Side-chain substitutions in a minibinder directed at the copper chaperone PCu(A)C

The binder covered a stretch of β-sheet and its adjoining loops on the copper chaperone PCu(A)C from Neisseriaceae, a surface rich in methionine, histidine and glycine. All structures and effects on binding described here were computed, and none was measured.

The target sequence, possibly a single domain, was: MKLKQIVILSGLLLAAAAQAEVRASQAWARFTVPGMNSGGVFMQLENGSPADALIGGSSPVAESVEIHEHVMAGGNMRMQAMPQGLPLPTNTRTELKPGSYHVMLIGLKQPLTAGSRFPLTLKFRHAPEQTVQVEVKSPSDEAGGGQHHHHHHHTH

The 90-residue starting binder was: EAKEIYELIIKYIKGGDYEGLFKYEKKYSLEVNYSSKKKEFQELVVYSKKFLAILAKDGKFYIYRKDGSHEEISEEEFINYLKEALKEHQ

Backbone model:
């Protein structure tokens, strides 16, 4: 019985390590108004494992999910699809934020209500799927939250 | 001039040139929503501290107010709200 117990323990350790390879955190979305068809989701992705990629996702609140990049090309800002996914290099933190990388929800089934939460399943090339809760920012968080200044950053 | 910028934004909306709009997205709190995969949907949302938002979608324009009301508006009315929103970032 002793050899089987050792194998079981070794198996558990491997499973725990695999679950910690890619971690999504701080997922949020702007609220949307009635009639909007799409919305952006932003988050932190931390990869403590071999190189991976965010290749897609799904959510019950939308018909489909796309991964987008905004790039500066020739002095112009361009939106670019990422058919190979968003690279997640080993031992890096990748921030999905407005004006850079983001998850786009397409075909919203209803408005994203301020102060609510919804699930988003993230699909990776190698890591297991991961479902996160996305917090929809409320108007009060934008207007009066101390952590979000009352004014947008001025233009440069 | 500020008048020139709103004219460019309107021109880009009407021409479906959302790549031109991306130039202003970060600077003026615009949200340019486009599905590159489907190439079916283009909408522009402009947020404001004075009202809630304005929307340009499918050749139509809308105003959303903080009290929860919203309505379809004319292009002229949209331009007036757009000018107001752009001033918040000058």
């Amino acid at each position: 019985m002793k050899l089987k117990q050792i194998v079981i323990l070794s198996g558990l350790l491997l499973a725990a390590a695999a679950q910690a390879e890619v971690r999504a955190s701080q997922a949020w979305a702007r609220f949307t108004v009635p009639g909007m068809n799409s919305g952006g989701v932003f988050m932190q992705l931390e990869n403590g494992s071999p190189a991976d990629a965010l290749i897609g996702g799904s959510s019950p609140v939308a018909e489909s999910v796309e991964i987008h990049e905004h790039v500066m090309a020739g002095g112009n800002m361009r939106m670019q699809a990422m058919p190979q996914g968003l690279p997640l290099p080993t031992n890096t933190r990748t921030e999905l934020k407005p004006g850079s990388y983001h998850v786009m929800l397409i075909g919203l089934k209803q408005p994203l209500t301020a102060g609510s939460r919804f699930p988003l399943t993230l699909k990776f090339r190698h890591a297991p799927e991961q479902t996160v809760q996305v917090e929809v920012k409320s108007p009060s968080d934008e207007a009066g939250g101390g952590q979000h200044h009352h004014h947008h950053h001025h233009t440069h | 001039e500020a008048k020139e910028i709103y004219e460019l934004i309107i021109k880009y909306i009407k021409g479906g040139d959302y790549e031109g709009l991306f130039k202003y997205e970060k600077k003026y709190s615009l949200e340019v929503n486009y599905s590159s995969k489907k190439k079916e949907f283009q909408e522009l949302v402009v947020y404001s501290k004075k009202f809630l938002a304005i929307l340009a979608k499918d050749g139509k324009f809308y105003i959303y107010r903080k009290d929860g009301s919203h309505e379809e508006i004319s292009e002229e009315e949209f331009i007036n709200y757009l000018k107001e929103a752009l001033k918040e970032h000058q």

Residues belong to the binder unless assigned to the target. Initially, the binder's first two strands met target Arg30, Met36 to Ser38 and Glu66, while its second helix reached target His70 and Met77 to Met79. In each round, a script made substitutions in the current lead, the best design so far, and the variant was compared with that lead.

Round 1. The predicted effect of p.Ser35Gly + p.Glu43Asp was strongly negative. Ser35, in the first strand, had hydrogen-bonded to target Glu66, and Glu43, in the second, to the backbone of target Asn37 and Ser38. The variant could not be placed reliably. Glycine lacks the hydroxyl and aspartate has less reach, so either may have removed an anchor.

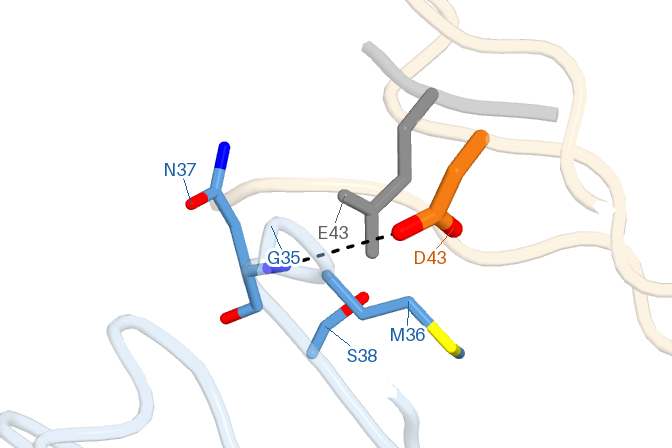
The p.Glu43Asp site beside target Gly35 to Ser38, with the old side chain gray, the new one orange and target residues blue. Dashes in these pictures mark polar contacts in a single prediction; a bond that most other predictions lack is treated as absent in the text.

Round 2. With p.Lys23Tyr + p.Asn33Asp, the modelled interaction got weaker. Lys23, in the second helix, had only grazed target Met77, whereas Asn33, in the first strand, had rested against target Ser38. No dependable pose emerged. Burying a charge at position 33 may have been costly, although the tyrosine could also have been responsible.

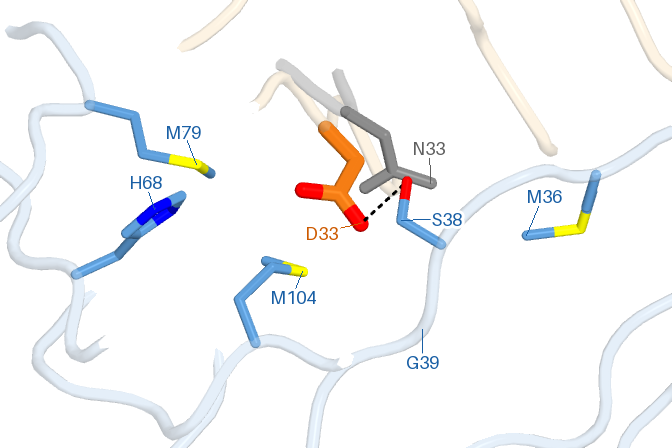
The p.Asn33Asp site with target Met36, Ser38, Gly39 and Met104.

Round 3. The pair p.Glu31Arg + p.Phe41Asn was predicted to be neutral and was not retained. In the first strand, a salt bridge from Glu31 to target Arg30 gave way to neighbouring positive charges, while position 41 stayed off the interface. The bridge thus seemed dispensable here, perhaps offset by a new hydrogen bond from Tyr34 to the backbone of target Met79.

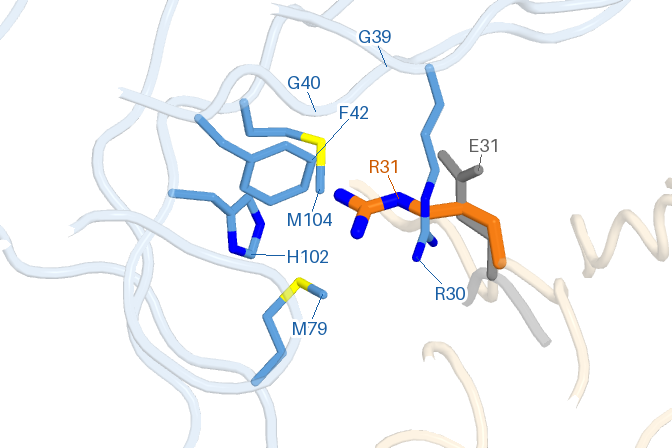
The p.Glu31Arg site with target Arg30, Gly40 and Phe42.

Round 4. The calculation disfavored p.Glu43Arg + p.Lys49Gln. Lys49, in a loop, had made no lasting contact, which directed suspicion at Glu43. A carboxylate can accept hydrogen bonds from backbone amides such as those of target Asn37 and Ser38, whereas arginine is a bulkier donor. The variant's placement was too uncertain to confirm this explanation.

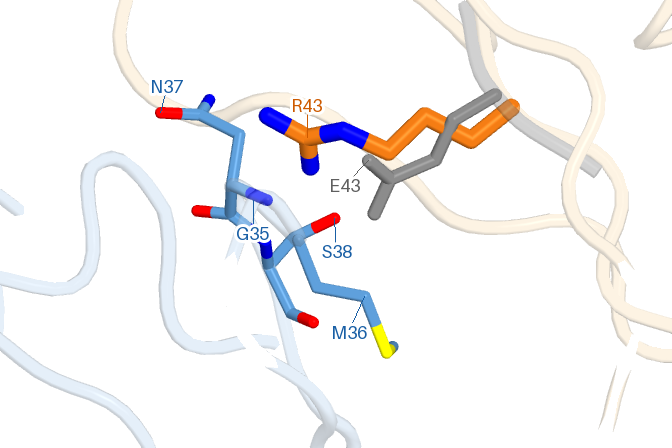
The p.Glu43Arg site near target Met36 to Ser38, with the variant laid onto the earlier pose.

Round 5. The variant p.Lys3Glu + p.Lys26Phe came out far ahead in the prediction and became the current lead. Neither lysine had engaged the target consistently, nor did Glu3 in the first helix. The binder settled differently, with Phe26 of the second helix against target Gly40, Phe42, Pro98, His102 and Met104. Covering this largely nonpolar patch plausibly explained the gain, although the substitutions were not tested separately.

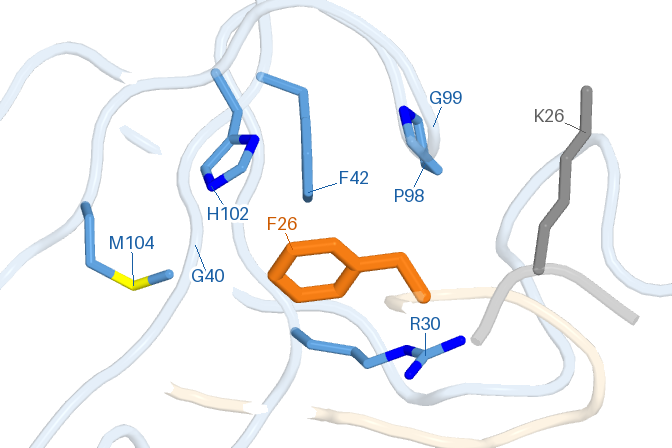
The p.Lys26Phe site with target Phe42, Pro98, His102 and Met104, the old binder laid onto the new pose.

Round 6. The combination p.Phe22Val + p.Ser29Ala + p.His89Leu was predicted to be deleterious. In the second helix, Phe22 had lain against target Met77 and Met79, while the smaller valine met target His70, Met77 and Arg78. Loop position 29 still skimmed target Arg30, and position 89 remained uninvolved. Ser35 lost its hold on target Glu66 and Ile106, and Glu31 its salt bridge, suggesting a disturbed first strand.

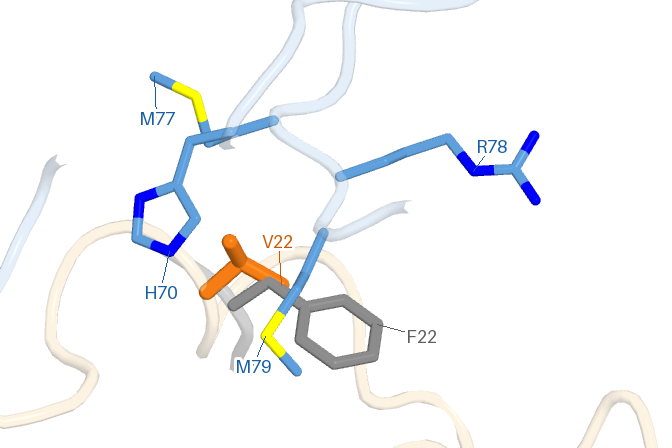
The p.Phe22Val site with target His70 and Met77 to Met79.

Round 7. For p.Gly20Ser + p.Lys23Gln, both in the second helix, the predicted effect was negative. Position 20 stayed clear of the target, and glutamine, like lysine, only brushed target Met77. Phe26 parted from target Phe42, but the contacts offered no clear explanation.

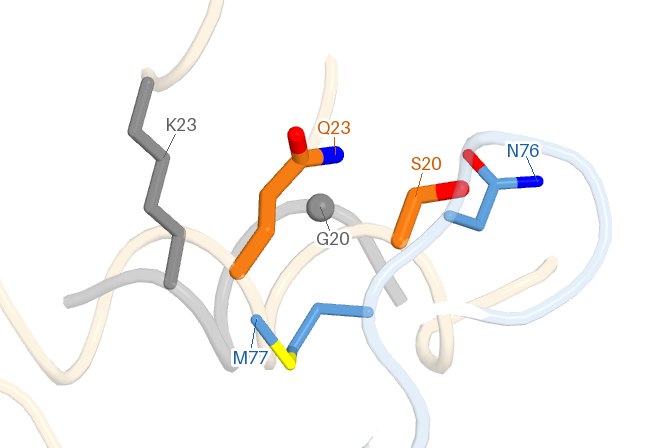
The p.Gly20Ser + p.Lys23Gln sites near target Asn76 and Met77.

Round 8. The calculation strongly disfavored p.Tyr24Ile + p.Glu43Lys + p.Lys57Gln. Tyr24 had not been an interface residue, but Glu43 had bonded to target Asn37 and Ser38, and Lys57, in the third strand, to the backbone of target Gly35. No credible arrangement was found for the variant. Reversing one charge and removing another beside the same target loop probably undermined its recognition.

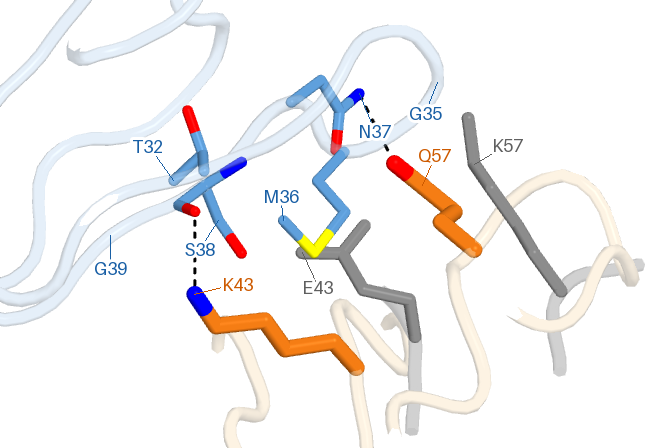
The p.Glu43Lys + p.Lys57Gln sites along target Gly35 to Ser38.

Round 9. The set p.Tyr12Lys + p.Lys23Gln + p.Lys87Glu was predicted to be beneficial and was carried forward. Positions 12 and 87, in the first and third helices, showed no persistent contact. Gln23 now lay firmly against target Met77, and Phe22 gained target His70 and His102, although Phe26 left target Phe42 and Pro98. Since Gln23 had also appeared in round 7, any benefit from it seemed to depend on the accompanying changes.

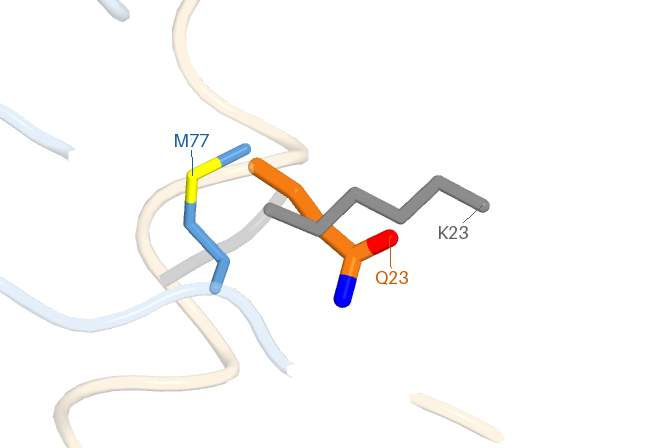
The p.Lys23Gln site beside target Met77.

Round 10. The modelled interaction got much weaker with p.Glu19Asp + p.Phe22Leu + p.Glu88Leu. Asp19, in the second helix, preserved the salt bridge to target Arg78, and position 88 remained away from the target. Leu22 kept target His70 and Met79 but exchanged target His102 for Met77 and Arg78. Glu25 also lost target Pro98 and Gly99, so the helix may have been seated less well.

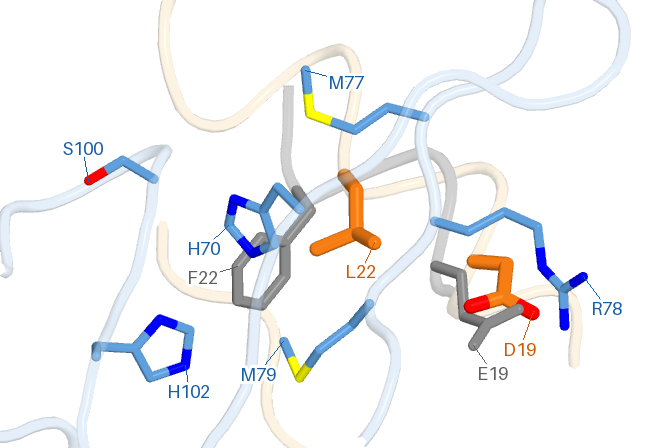
The p.Glu19Asp + p.Phe22Leu sites with target His70, Arg78, Met79 and His102.

Round 11. The pair p.Glu19Asp + p.Glu25Gly came out far behind in the prediction. Asp19 again paired with target Arg78, though without glutamate's close packing. Glu25 had leaned on target Pro98 and hydrogen-bonded to the backbone of target Gly99, where glycine left only glancing contacts. Glycine also tends to destabilize helices, but the shortened residue 19 may have shared the cost.

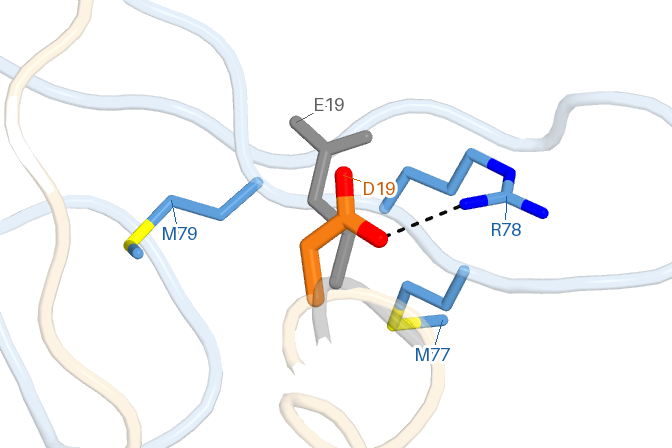
The p.Glu19Asp site with target Met77, Arg78 and Met79.

Round 12. A negative effect was predicted for p.Gln23Leu + p.Leu30Phe + p.Glu43Asn. Leu23 hardly reached target Met77, and the shorter, uncharged Asn43 lost the hydrogen bonds to target Asn37 and Ser38. Phe30, in the first strand, gained a backbone hydrogen bond to target Arg30, apparently too little to compensate.

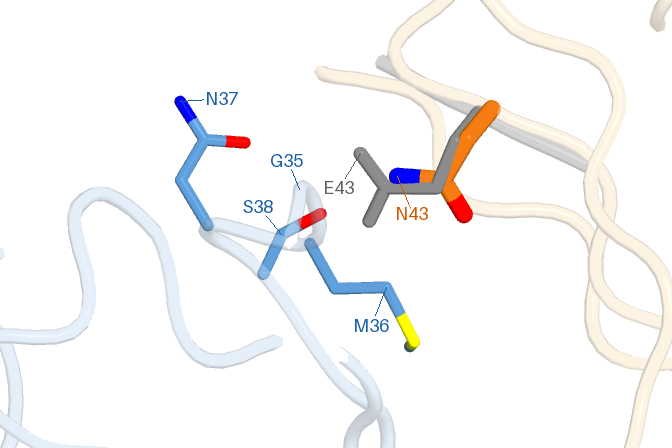
The p.Glu43Asn site with target Met36, Asn37 and Ser38.

Round 13. The combination p.Glu25Ser + p.Asn33Phe + p.Lys49Pro was predicted to be strongly deleterious. Ser25 lost target Pro98 and Gly99, and Pro49 gave up lysine's contact with target Ala143. Phe33 spread over target Met36, Ser38, Gly39 and Met104 but lacked asparagine's hydrogen bond to the backbone of target Ser38. The binder was displaced, suggesting that added nonpolar bulk could not replace these polar anchors.

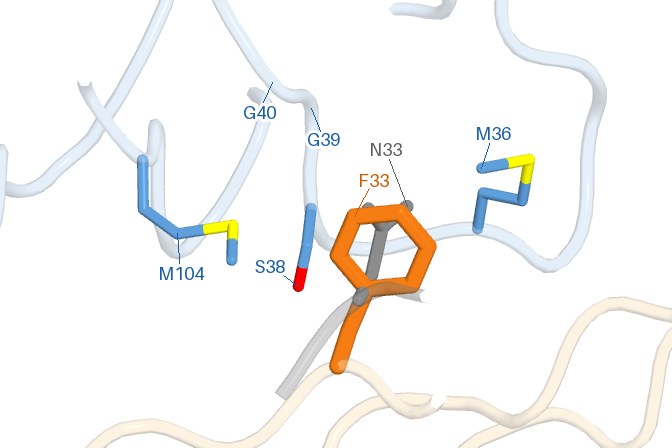
The p.Asn33Phe site with target Met36, Ser38, Gly39 and Met104.

Round 14. The predicted effect of p.Glu19Tyr + p.Phe22Asn + p.Leu55Val was large and negative. Glu19 had paired with target Arg78, Phe22 had covered target His70, Met79 and His102, and Leu55, in the third strand, had lightly met target Pro34 and Met36. The new pose was unreliable, but polar asparagine would be expected to suit the methionine-rich patch poorly.

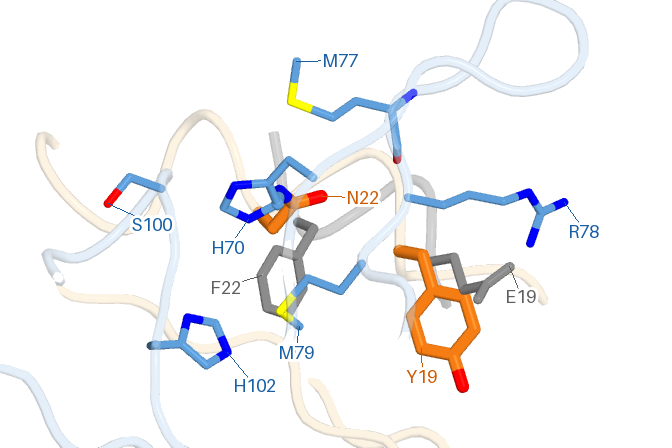
The p.Glu19Tyr + p.Phe22Asn sites with target His70, Arg78, Met79 and His102.

Round 15. With p.Gln42Asn + p.Leu55His, the design fell far behind in the prediction and could not be positioned with confidence. Gln42, in the second strand, had rested on target Ser38, which asparagine might fail to reach. Histidine, meanwhile, would bring a polar ring near the nonpolar target Pro34 and Met36.

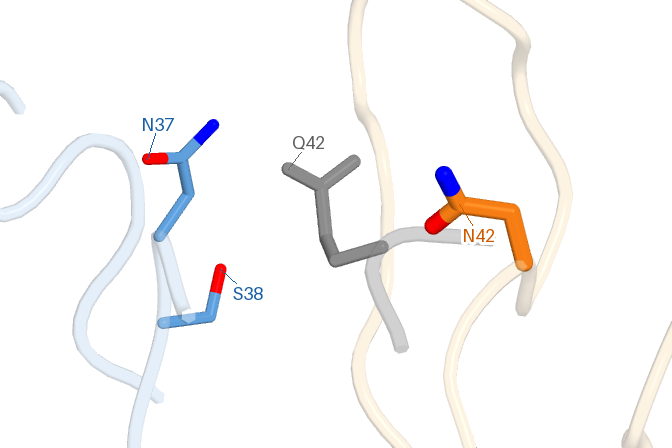
The p.Gln42Asn site near target Asn37 and Ser38, with the variant laid onto the earlier pose.

Round 16. The set p.Phe26Trp + p.Ser29Ile + p.Gln42His was heavily disfavored by the calculation. Tryptophan met only target Gly99, as phenylalanine had by then. Ile29 lost serine's light contacts with target Arg30, Glu142 and Ala143, and His42 no longer engaged target Ser38. Phe22 and Glu25 also lost contacts, so the larger side chains may have disturbed the fit.

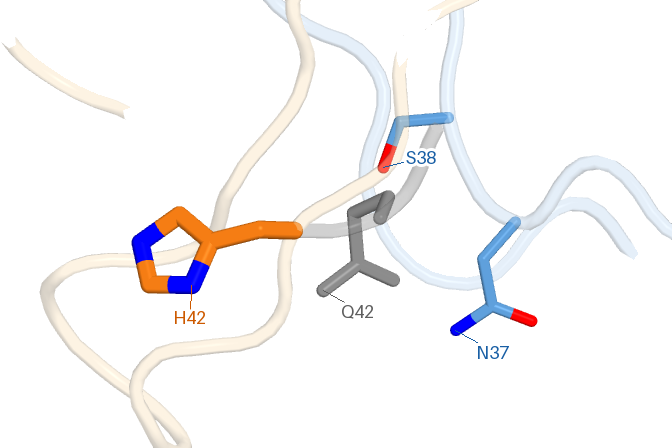
The p.Gln42His site with target Asn37 and Ser38.

Round 17. The calculation favored p.Phe22Val + p.Phe26Lys, which became the current lead. Val22 kept target His70 and Met79, trading target His102 for Met77, and the restored Lys26 only skirted target Pro98 and Gly99. Asn33 gained a further hydrogen bond to target Ser38, while Glu19 lost its salt bridge. Phe26 had already withdrawn from most of its patch, so its removal may have cost little. The contrast with round 6 suggested that valine's effect depended on context.

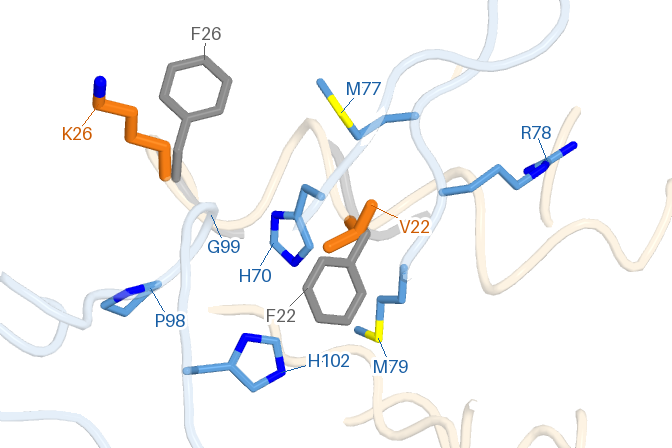
The p.Phe22Val + p.Phe26Lys sites with target His70, Met77, Met79, Pro98 and Gly99.

This design was the best overall, with a confidently modelled interface and a predicted interaction much stronger than at the start. It carried p.Lys3Glu + p.Tyr12Lys + p.Phe22Val + p.Lys23Gln + p.Lys87Glu, giving the sequence: EAEEIYELIIKKIKGGDYEGLVQYEKKYSLEVNYSSKKKEFQELVVYSKKFLAILAKDGKFYIYRKDGSHEEISEEEFINYLKEALEEHQ

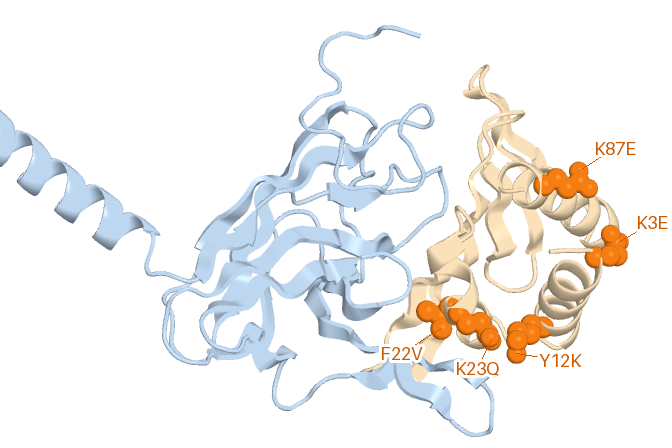
The final complex, with the target pale blue, the binder pale orange and side chains differing from the start as orange spheres.

The predictions favored precise polar contacts along the binder's strands: Glu43 and Gln42 at target Asn37 and Ser38, Asn33 at target Ser38, and Ser35 at target Glu66. Nonpolar surfaces flanked these, with Val45 and Leu55 on target Met36, and the untested Tyr47 and Tyr64 on target Phe31 and Pro34, respectively. On the second helix, the calculation favored valine or phenylalanine at position 22, glutamine at 23 beside target Met77, and glutamate at 25 beside target Pro98 and Gly99. Variants altering Glu19 fared poorly, although its salt bridge proved dispensable, as did the ring at position 26. In the final model, Asp17 paired with target Arg78 and Lys12 bonded to target Asn76.

Because substitutions always came in groups, these preferences remained inferences. The predictions argued most consistently against shortening Glu43 or reversing its charge, and also against truncating Glu25, placing charge or bulk at position 33, or replacing Gln42 or Leu55.